How does a nanobody, a single-domain antibody fragment, sit on the UPF0102 protein H7X92_10455 from Hyphomicrobiales, and which changes would suit that surface better? Every structure here, and every effect on binding, comes from computation; none has been measured in a laboratory.

The target sequence: MKAERRKNYKSGVDAEAHAAQTLACNGYTILNRRYKTPAGEIDLVVSRGDELGFVEVKKRRSLEEAAWSITERQQRRIIDAASYWMQNFPDQGAQSITFDAVFVCPGQPPEHVVDAFRLF

The starting nanobody: QVQLQESGGGLVQAGGSLRLSCAASGSISSIFSRGWYRQAPGKEREFVATIIYGVLPQYADSVKGRFTISRDNAKNTVYLQMNSLKPEDTAVYYCAVTLRGGLPRIANIKYWGQGTQVTVSS

Structure prediction before any mutation:
């Protein structure tokens, strides 16, 4: 048990890589990883067709860990960071812009939640 | 203070198009988002579309792909291009703004326009 848990938990640095790989396998293009802005870092920026997603990667210890909640302050920081990205990449005109989460839990496939929060 | 003036409403047949305009004046440097909300008779006012920081558009699911929000900063005006209109789009459309710190939810709207009627006949 401890050896298996160590192997499963050693991928802490790999959580973003697992999220990116899962998104790529589902047809997303990874535009950026760990994109730095004055408002903070965006874990992943992804696109698929006319979709543009700003993705936060969340690690969970188990499926029963509390559902993701995000404060208005954190939402505002994510929006500000996304706005900096949009200003730097104005040619990425998208019809659907979403704020997503990818949950990474040991022993489970990553779970991509589109529109993990809405601005409206 | 911010003043908002809508225009471009009217009567159109289903499948048709309209373009709404919202000109803003006054203390406009503090605006965080500019957007559109609508209210059908007997229903609650609902979100349609907004643009945040002038660069980040957001749309209600019911209008994605049919409506496009855009802006002209020189005229301090936002536009809502409404294509493929349906009778269900019939409503009074309100321009609305939030100021710095306010997400574009109805509870956070600081200033509303007077509204412009859009009627889509079948």
């Amino acid at each position: 048990m401890k050896a298996e848990r160590r192997k499963n938990y050693k991928s802490g640095v790999d959580a973003e890589a697992h999220a990116a790989q899962t998104l790529a396998c589902n047809g997303y293009t990874i535009l950026n990883r760990r994109y730095k802005t004055p408002a903070g870092e965006i874990d992943l920026v992804v696109s698929r067709g006319d979709e543009l997603g700003f993705v936060e990667v969340k690690k969970r210890r188990s499926l029963e860990e509390a559902a993701w909640s995000i404060t208005e302050r954190q939402q505002r920081r994510i929006i500000d960071a996304a706005s900096y990205w949009m200003q730097n990449f104005p040619d990425q005109g998208a019809q659907s812009i979403t704020f997503d989460a990818v949950f990474v839990c040991p022993g489970q496939p990553p779970e991509h939640v589109v529109d993990a929060f809405r601005l409206f | 203070q911010v003043q908002l003036q809508e225009s471009g409403g009217g009567l159109v047949q289903a499948g048709g198009s309209l373009r709404l305009s919202c000109a803003a004046s006054g203390s406009i440097s503090s605006i965080f988002s500019r957007g559109w909300y609508r209210q059908a008779p007997g229903k609650e006012r609902e979100f349609v579309a907004t643009i945040i920081y002038g660069v980040l558009p957001q749309y209600a699911d019911s209008v994605k792909g049919r409506f496009t929000i855009s802006r002209d900063n020189a005229k301090n005006t936002v536009y809502l291009q409404m294509n493929s209109l349906k009778p269900e789009d019939t409503a009074v459309y309100y321009c609305a703004v939030t100021l710095r710190g306010g997400l574009p939810r109805i509870a956070n709207i600081k200033y509303w326009g007077q509204g412009t009627q859009v009627t889509v006949s079948s």

Residues are numbered sequentially along each chain. In the starting model, the binder's second loop, CDR2, lies over a target helix and a neighboring strand. Its Tyr53 hydrogen-bonds to target Arg76 and Asp80, Val55 rests against target Ser83, Met86 and Gln87, and Leu56 meets target Ile97 and Phe99. From CDR3, Arg105 forms a salt bridge with target Glu72, while Pro104 touches target Leu119. Phe32 in CDR1 covers target Arg76, and framework Phe47 leans on target Phe120.

What happens if the first step applies V55L+R100Y+G102P, one mutation in CDR2 and two in CDR3? Binding is expected to suffer badly, so the starting design remains the best design so far. Val55 sits against target Ser83, Met86 and Gln87, while Arg100 and Gly102 only graze target Arg76. The variant has no reliable modelled placement, so its new contacts can't be read. Leucine's extra bulk at 55 may be part of the problem.

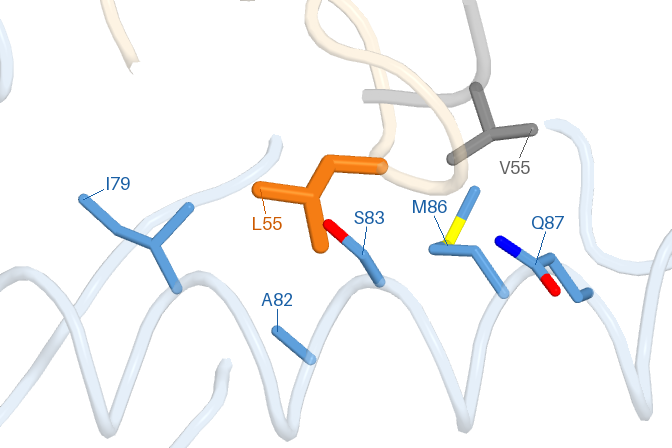
V55L, with the old side chain in gray, the new one in orange and target residues including Ser83, Met86 and Gln87 in blue, the variant laid onto the earlier design's pose. Only one of the repeated predictions is pictured each time, with dashes for its possible hydrogen bonds; the description keeps to bonds found in a majority of the models.

Would broader or longer side chains serve better, as in Y53W+V55I in CDR2 with G101Q+P104L in CDR3? The calculation strongly disfavors this set, and the best design so far is unchanged. Before the step, Tyr53 hydrogen-bonds to target Arg76 and Asp80, Val55 fills its place by Met86, and Pro104 touches Leu119. No dependable pose replaces these contacts. Crowding is a plausible cause, since tryptophan and isoleucine are both larger than what they replace.

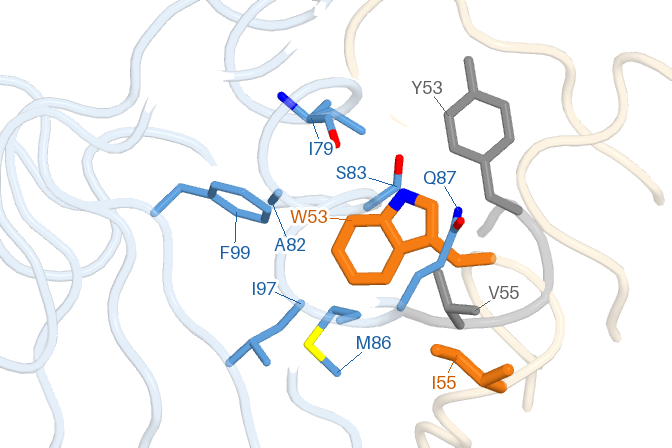
Y53W and V55I beside target residues including Ser83, Met86 and Gln87.

And if an aromatic ring goes in at 55 and a positive charge in CDR3, with V55F+L103R? This too is expected to hurt binding greatly, and the mutations are dropped. Leu103 lies at the edge of target Gln75, Ile79 and Leu119, in light contact only. The model can't settle on a position for the variant. One likely difficulty is charge: Arg103 would arrive near target Arg76, which is also positive.

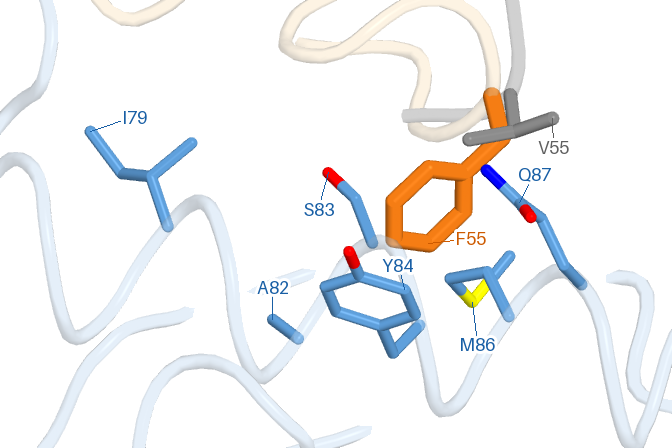
V55F near target Ser83, Met86 and Gln87, the variant laid onto the earlier design's pose.

What does F32R+Y53N+P57K+G102Y do, spanning all three loops? It is favored by the calculation, and all four mutations carry forward. Phe32 had covered target Arg76; Arg32 instead forms a salt bridge with target Asp80, a natural match of opposite charges. Asn53 hydrogen-bonds to Asp80 and Ser83, where Tyr53 had bonded to Arg76 and Asp80. Lys57 pairs backbone to backbone with target Ile97, and Leu56 now reaches Ile79, Ala82 and Ser83 while giving up Phe99. Tyr102 has no steady contact with the target. The four came together, so their shares can't be separated.

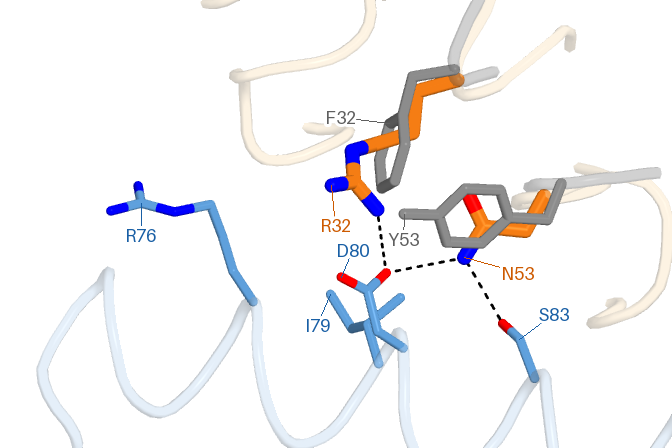
Y53N and F32R beside target Arg76, Ile79, Asp80 and Ser83.

Can R34M in CDR1, Q58M in CDR2 and I106E in CDR3 add anything, taken together as R34M+Q58M+I106E? Yes, this is expected to help, and the trio joins the best design so far. Gln58 used its side chain to hydrogen-bond to the backbone of target Ile97. Met58 gives that up but lies against Ile97, Phe99 and Phe120, a greasy surface that plausibly welcomes a greasy side chain. Neither Met34 nor Glu106 holds a steady target contact, so their contributions remain unclear.

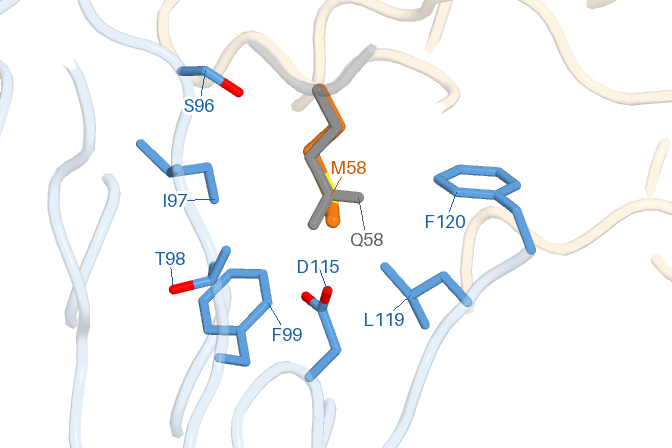
Q58M beside target residues including Ile97, Phe99 and Phe120.

Does anything change with A107E+I109V, two mutations toward the end of CDR3? The calculation sees essentially no difference, and the best design so far stays as it was. Neither position has a steady contact with the target before or after. That fits the flat result, though it says nothing about what these residues might do elsewhere in the nanobody.

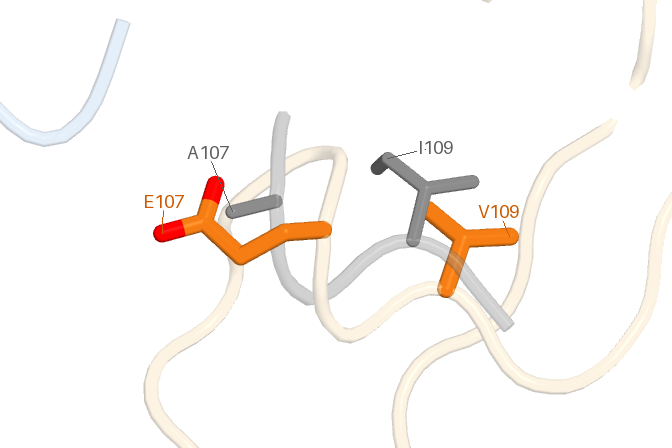
A107E and I109V, with no target residue close enough to be drawn.

How about V55M in CDR2 with G101T+L103V in CDR3? The combination is heavily disfavored by the calculation, and none of it is kept. In the current design Leu103 has settled against target Glu72, Gln75 and Arg76, and Val55 still holds Ser83 and Met86. The variant's pose is too uncertain to show what replaces them. Valine is shorter than leucine, so it may reach less of the surface around Gln75.

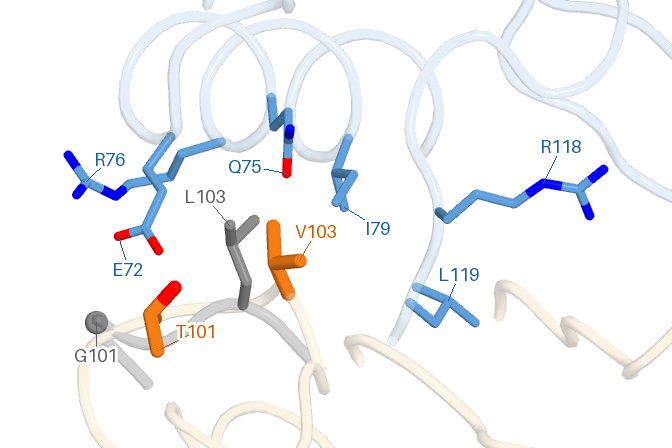
L103V and G101T near target Glu72, Gln75, Arg76 and Leu119.

Could gentler swaps do better, with R32H in CDR1, I52V+K57S in CDR2 and L103M in CDR3? Binding is expected to be much weaker, and the best design so far survives intact. This time the contacts are readable. His32 keeps a hydrogen bond to target Asp80 in place of the salt bridge, and Met103 even adds Ile79 and Phe117. Ser57, however, loses the backbone pairing with Ile97, and both Thr50 and Met58 come away from Phe120. Met58's lost greasy contact may matter, but four mutations moved at once.

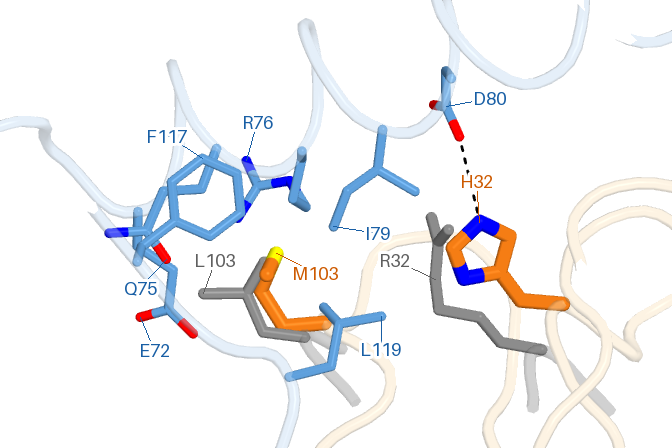
L103M and R32H beside target residues including Glu72, Arg76, Asp80 and Phe117.

Is there room for a tyrosine at the center of CDR2, with a proline in CDR3, as in L56Y+L103P? By the calculation this is much worse, so Leu56 and Leu103 stay. Leu56 nestles among target Ala82, Ser83, Met86 and Ile97, and Leu103 lies on Glu72, Gln75 and Arg76. With no trustworthy pose for the variant, the cause is open; tyrosine's larger ring may simply not fit where leucine did.

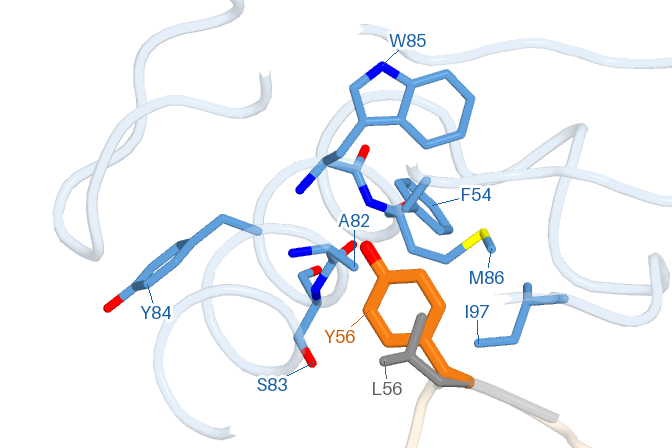
L56Y near target Ala82, Ser83, Met86 and Ile97, the variant laid onto the earlier design's pose.

What if polarity is shuffled across the interface with T50V+L56S+M58E in CDR2 and R105L in CDR3? A large loss is predicted, and the set is discarded. Glu58 does gain a salt bridge with target Arg118, yet the whole binder settles differently. Ser56 touches only Ser96, having left Ala82, Ser83, Met86 and Ile97, and Leu105 lacks the hydrogen bond to Gln75. Small, polar serine is probably a poor stand-in for leucine's greasy contacts.

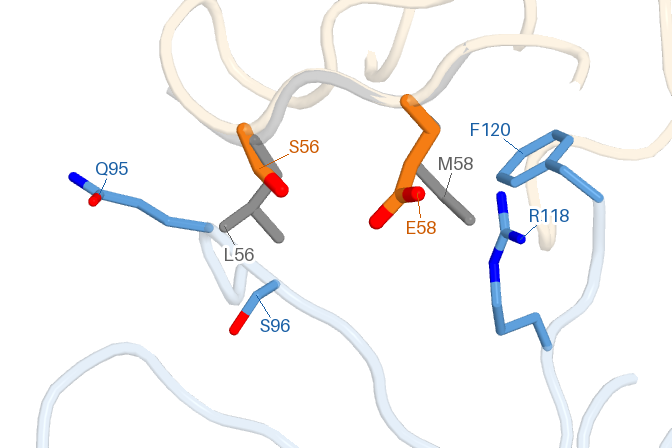
L56S and M58E beside target Ser96, Arg118 and Phe120, with the old binder laid onto the new pose.

Do CDR3 residues that never touch the target matter, as tested by T98V+Y102S+I109V? The calculation strongly disfavors the change, and the best design so far is retained. The contacts don't explain why, because none of the three positions has a steady target contact before or after. I109V made no real difference earlier beside A107E, which hints that the trouble lies with T98V, Y102S or the combination.

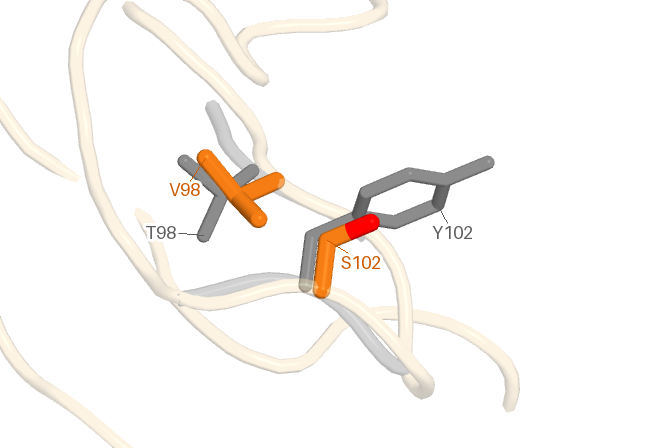
Y102S and T98V, with no target residue close enough to be drawn.

How does the interface respond to N53G+V55L in CDR2 together with G101A+R105K in CDR3? Much weaker binding is expected, and nothing carries forward. Asn53 had hydrogen-bonded to target Asp80 and Ser83, and Arg105 to Gln75. The new arrangement can't be modelled with confidence. Glycine has no side chain with which to replace asparagine's bonds, a reasonable suspect among four simultaneous mutations.

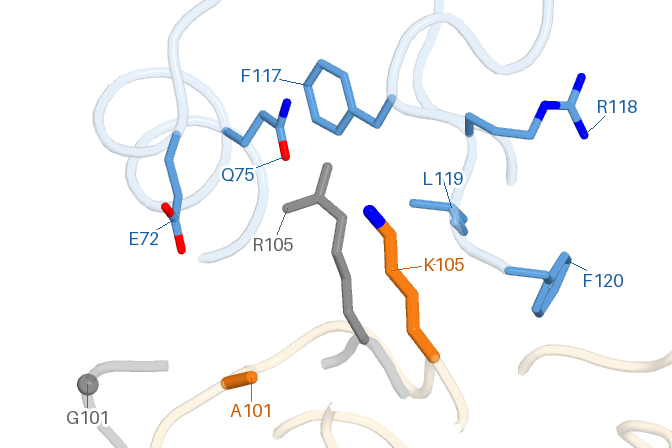
R105K and G101A near target Glu72, Gln75, Arg118 and Leu119.

Would close relatives of the present side chains do, with R32Y in CDR1 and N53D+L56I+M58Q in CDR2? They are disfavored by the calculation, plainly though not drastically, and the previous residues stay. Tyr32 still hydrogen-bonds to target Asp80, and Ile56 keeps Ala82, Ser83 and Ile97 but misses Met86. Gln58 bonds to the backbone of Ile97 and leaves Phe99 and Phe120. Asp53 sits close to Asp80, where two negative charges probably repel.

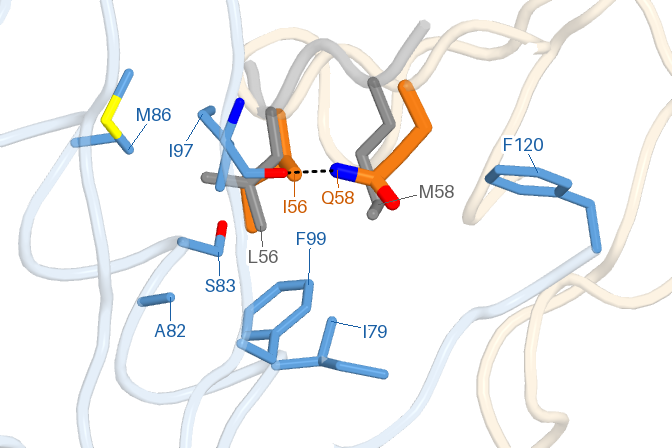
L56I and M58Q beside target Ala82, Met86, Ile97, Phe99 and Phe120.

Can large aromatics cover more surface, as in I52W+L56W in CDR2 and G101D+P104W in CDR3? Far poorer binding is predicted, and the best design so far holds its place. Leu56 had its spot among Ala82, Ser83, Met86 and Ile97, and Pro104 lay against Ile79 and Leu119. No clear pose emerges for the variant. Three tryptophans bring a great deal of bulk to an interface already closely packed, which may be why.

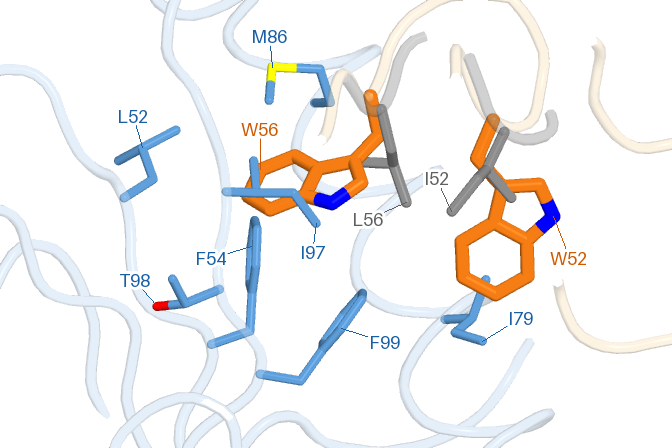
L56W and I52W near target Ile79, Met86, Ile97 and Phe99, the variant laid onto the earlier design's pose.

What follows from I52T+N53F+L56I in CDR2 with L103P in CDR3? A severe loss, according to the calculation, so all four are left behind. Asn53 had bonded to target Asp80 and Ser83, while Ile52 only skimmed Ile79 and Leu119. The variant can't be placed reliably. Phenylalanine's side chain cannot hydrogen-bond as asparagine's does, which may leave Asp80 unsatisfied.

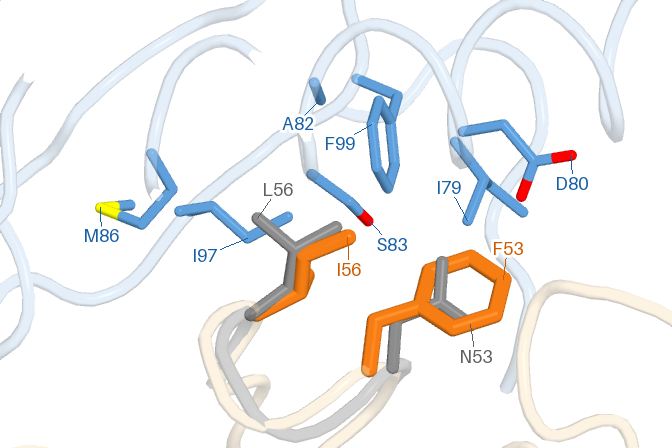
N53F and L56I near target Asp80, Ser83, Met86 and Ile97, the variant laid onto the earlier design's pose.

Suppose tyrosine returns at 32 with a different partner, R32Y+R100K: how does it fare? This pair is expected to help, and both mutations enter the best design so far. Arg32's salt bridge with target Asp80 gives way to Tyr32, which hydrogen-bonds to Asp80 and also lies against it. Tyrosine's polar hydroxyl and broad ring may together suit this spot. Lys100, like Arg100 before it, has no steady target contact, so its share is unknown.

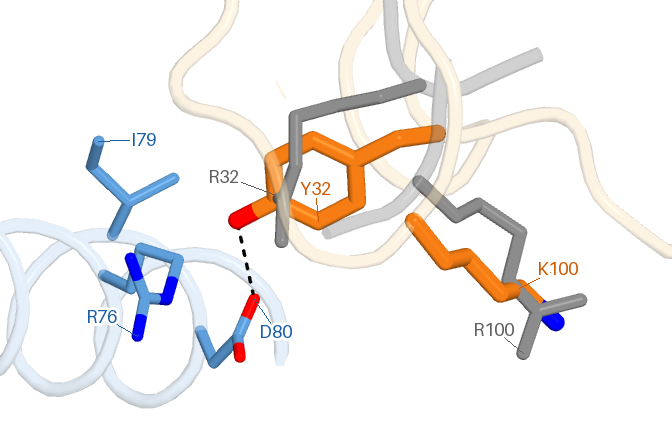
R32Y and R100K beside target Arg76, Ile79 and Asp80.

What do Y59S in CDR2 and L103F+R105P in CDR3 do to this design? The calculation disfavors them clearly, and they are not adopted. Phe103 keeps Leu103's contacts and adds target Ile79, while Pro105 touches Leu119 and Phe120. But Arg105 had hydrogen-bonded to Gln75 and to the backbone of Arg118, bonds proline's side chain cannot make. Met58 also loses Ile97, and Lys64 loses Ser96. The lost hydrogen bonds plausibly outweigh the added packing.

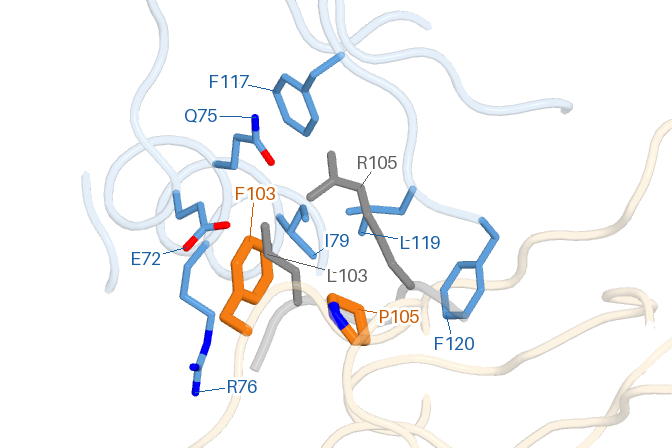
L103F and R105P beside target Glu72, Gln75, Ile79, Arg118 and Leu119.

Finally, does Tyr32 need its hydroxyl, and can CDR2 and CDR3 change alongside it, in Y32F+K57A+G101R? Binding is expected to fall sharply, and the best design so far is kept. Tyr32 had hydrogen-bonded to target Asp80; Lys57 and Gly101 had only slight contact with Ile97 and Arg76. No firm pose shows what follows. Phenylalanine lacks the hydroxyl, a likely contributor, but the other two mutations cloud the verdict.

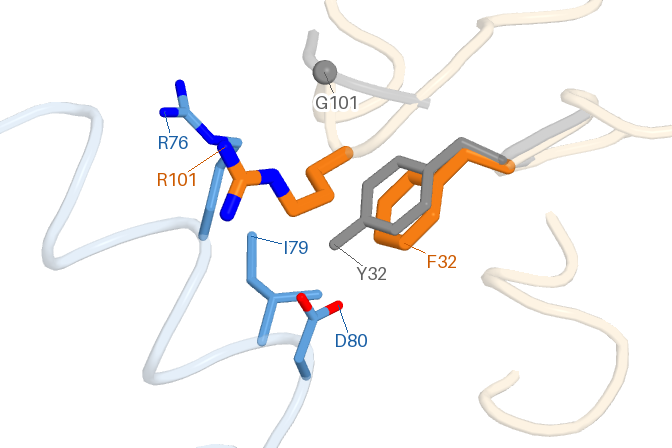
G101R and Y32F near target Arg76, Ile79 and Asp80, the variant laid onto the earlier design's pose.

The overall best is therefore the design reached with R32Y+R100K. Relative to the start it carries F32Y+R34M+Y53N+P57K+Q58M+R100K+G102Y+I106E, and it is predicted to bind far better.

The final nanobody: QVQLQESGGGLVQAGGSLRLSCAASGSISSIYSMGWYRQAPGKEREFVATIINGVLKMYADSVKGRFTISRDNAKNTVYLQMNSLKPEDTAVYYCAVTLKGYLPREANIKYWGQGTQVTVSS

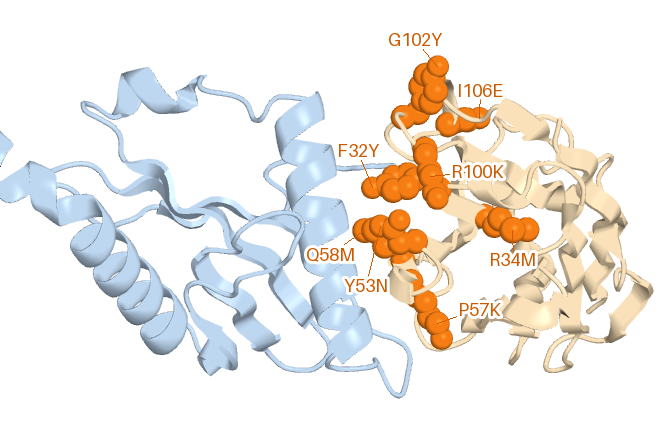
The whole final complex, with the target in pale blue, the binder in pale orange and the side chains that differ from the start as orange spheres.

What does this target want from a binder? The predictions favor a polar side chain at 32 that can engage target Asp80, with tyrosine in the best design, and asparagine at 53 to hydrogen-bond with Asp80 and Ser83. They favor a compact valine at 55: leucine, isoleucine, phenylalanine and methionine all appeared in strongly disfavored sets. Leucine at 56 suits the greasy patch around Met86 and Ile97, and methionine at 58 extends it to Phe99 and Phe120. In CDR3, Leu103 covers Glu72, Gln75 and Arg76, Pro104 meets Leu119, and Arg105 supplies hydrogen bonds to Gln75 and the backbone of Arg118. Every replacement tried at these three positions belonged to a losing set.

It seems wise to avoid added bulk at 55 and 56, a negative charge at 53 beside Asp80, and a positive one at 103 near Arg76. Gly101 is also best left alone, as all five replacements came in strongly disfavored company. Almost every lesson rests on mutations made together, so each is a lead to test singly rather than a settled rule.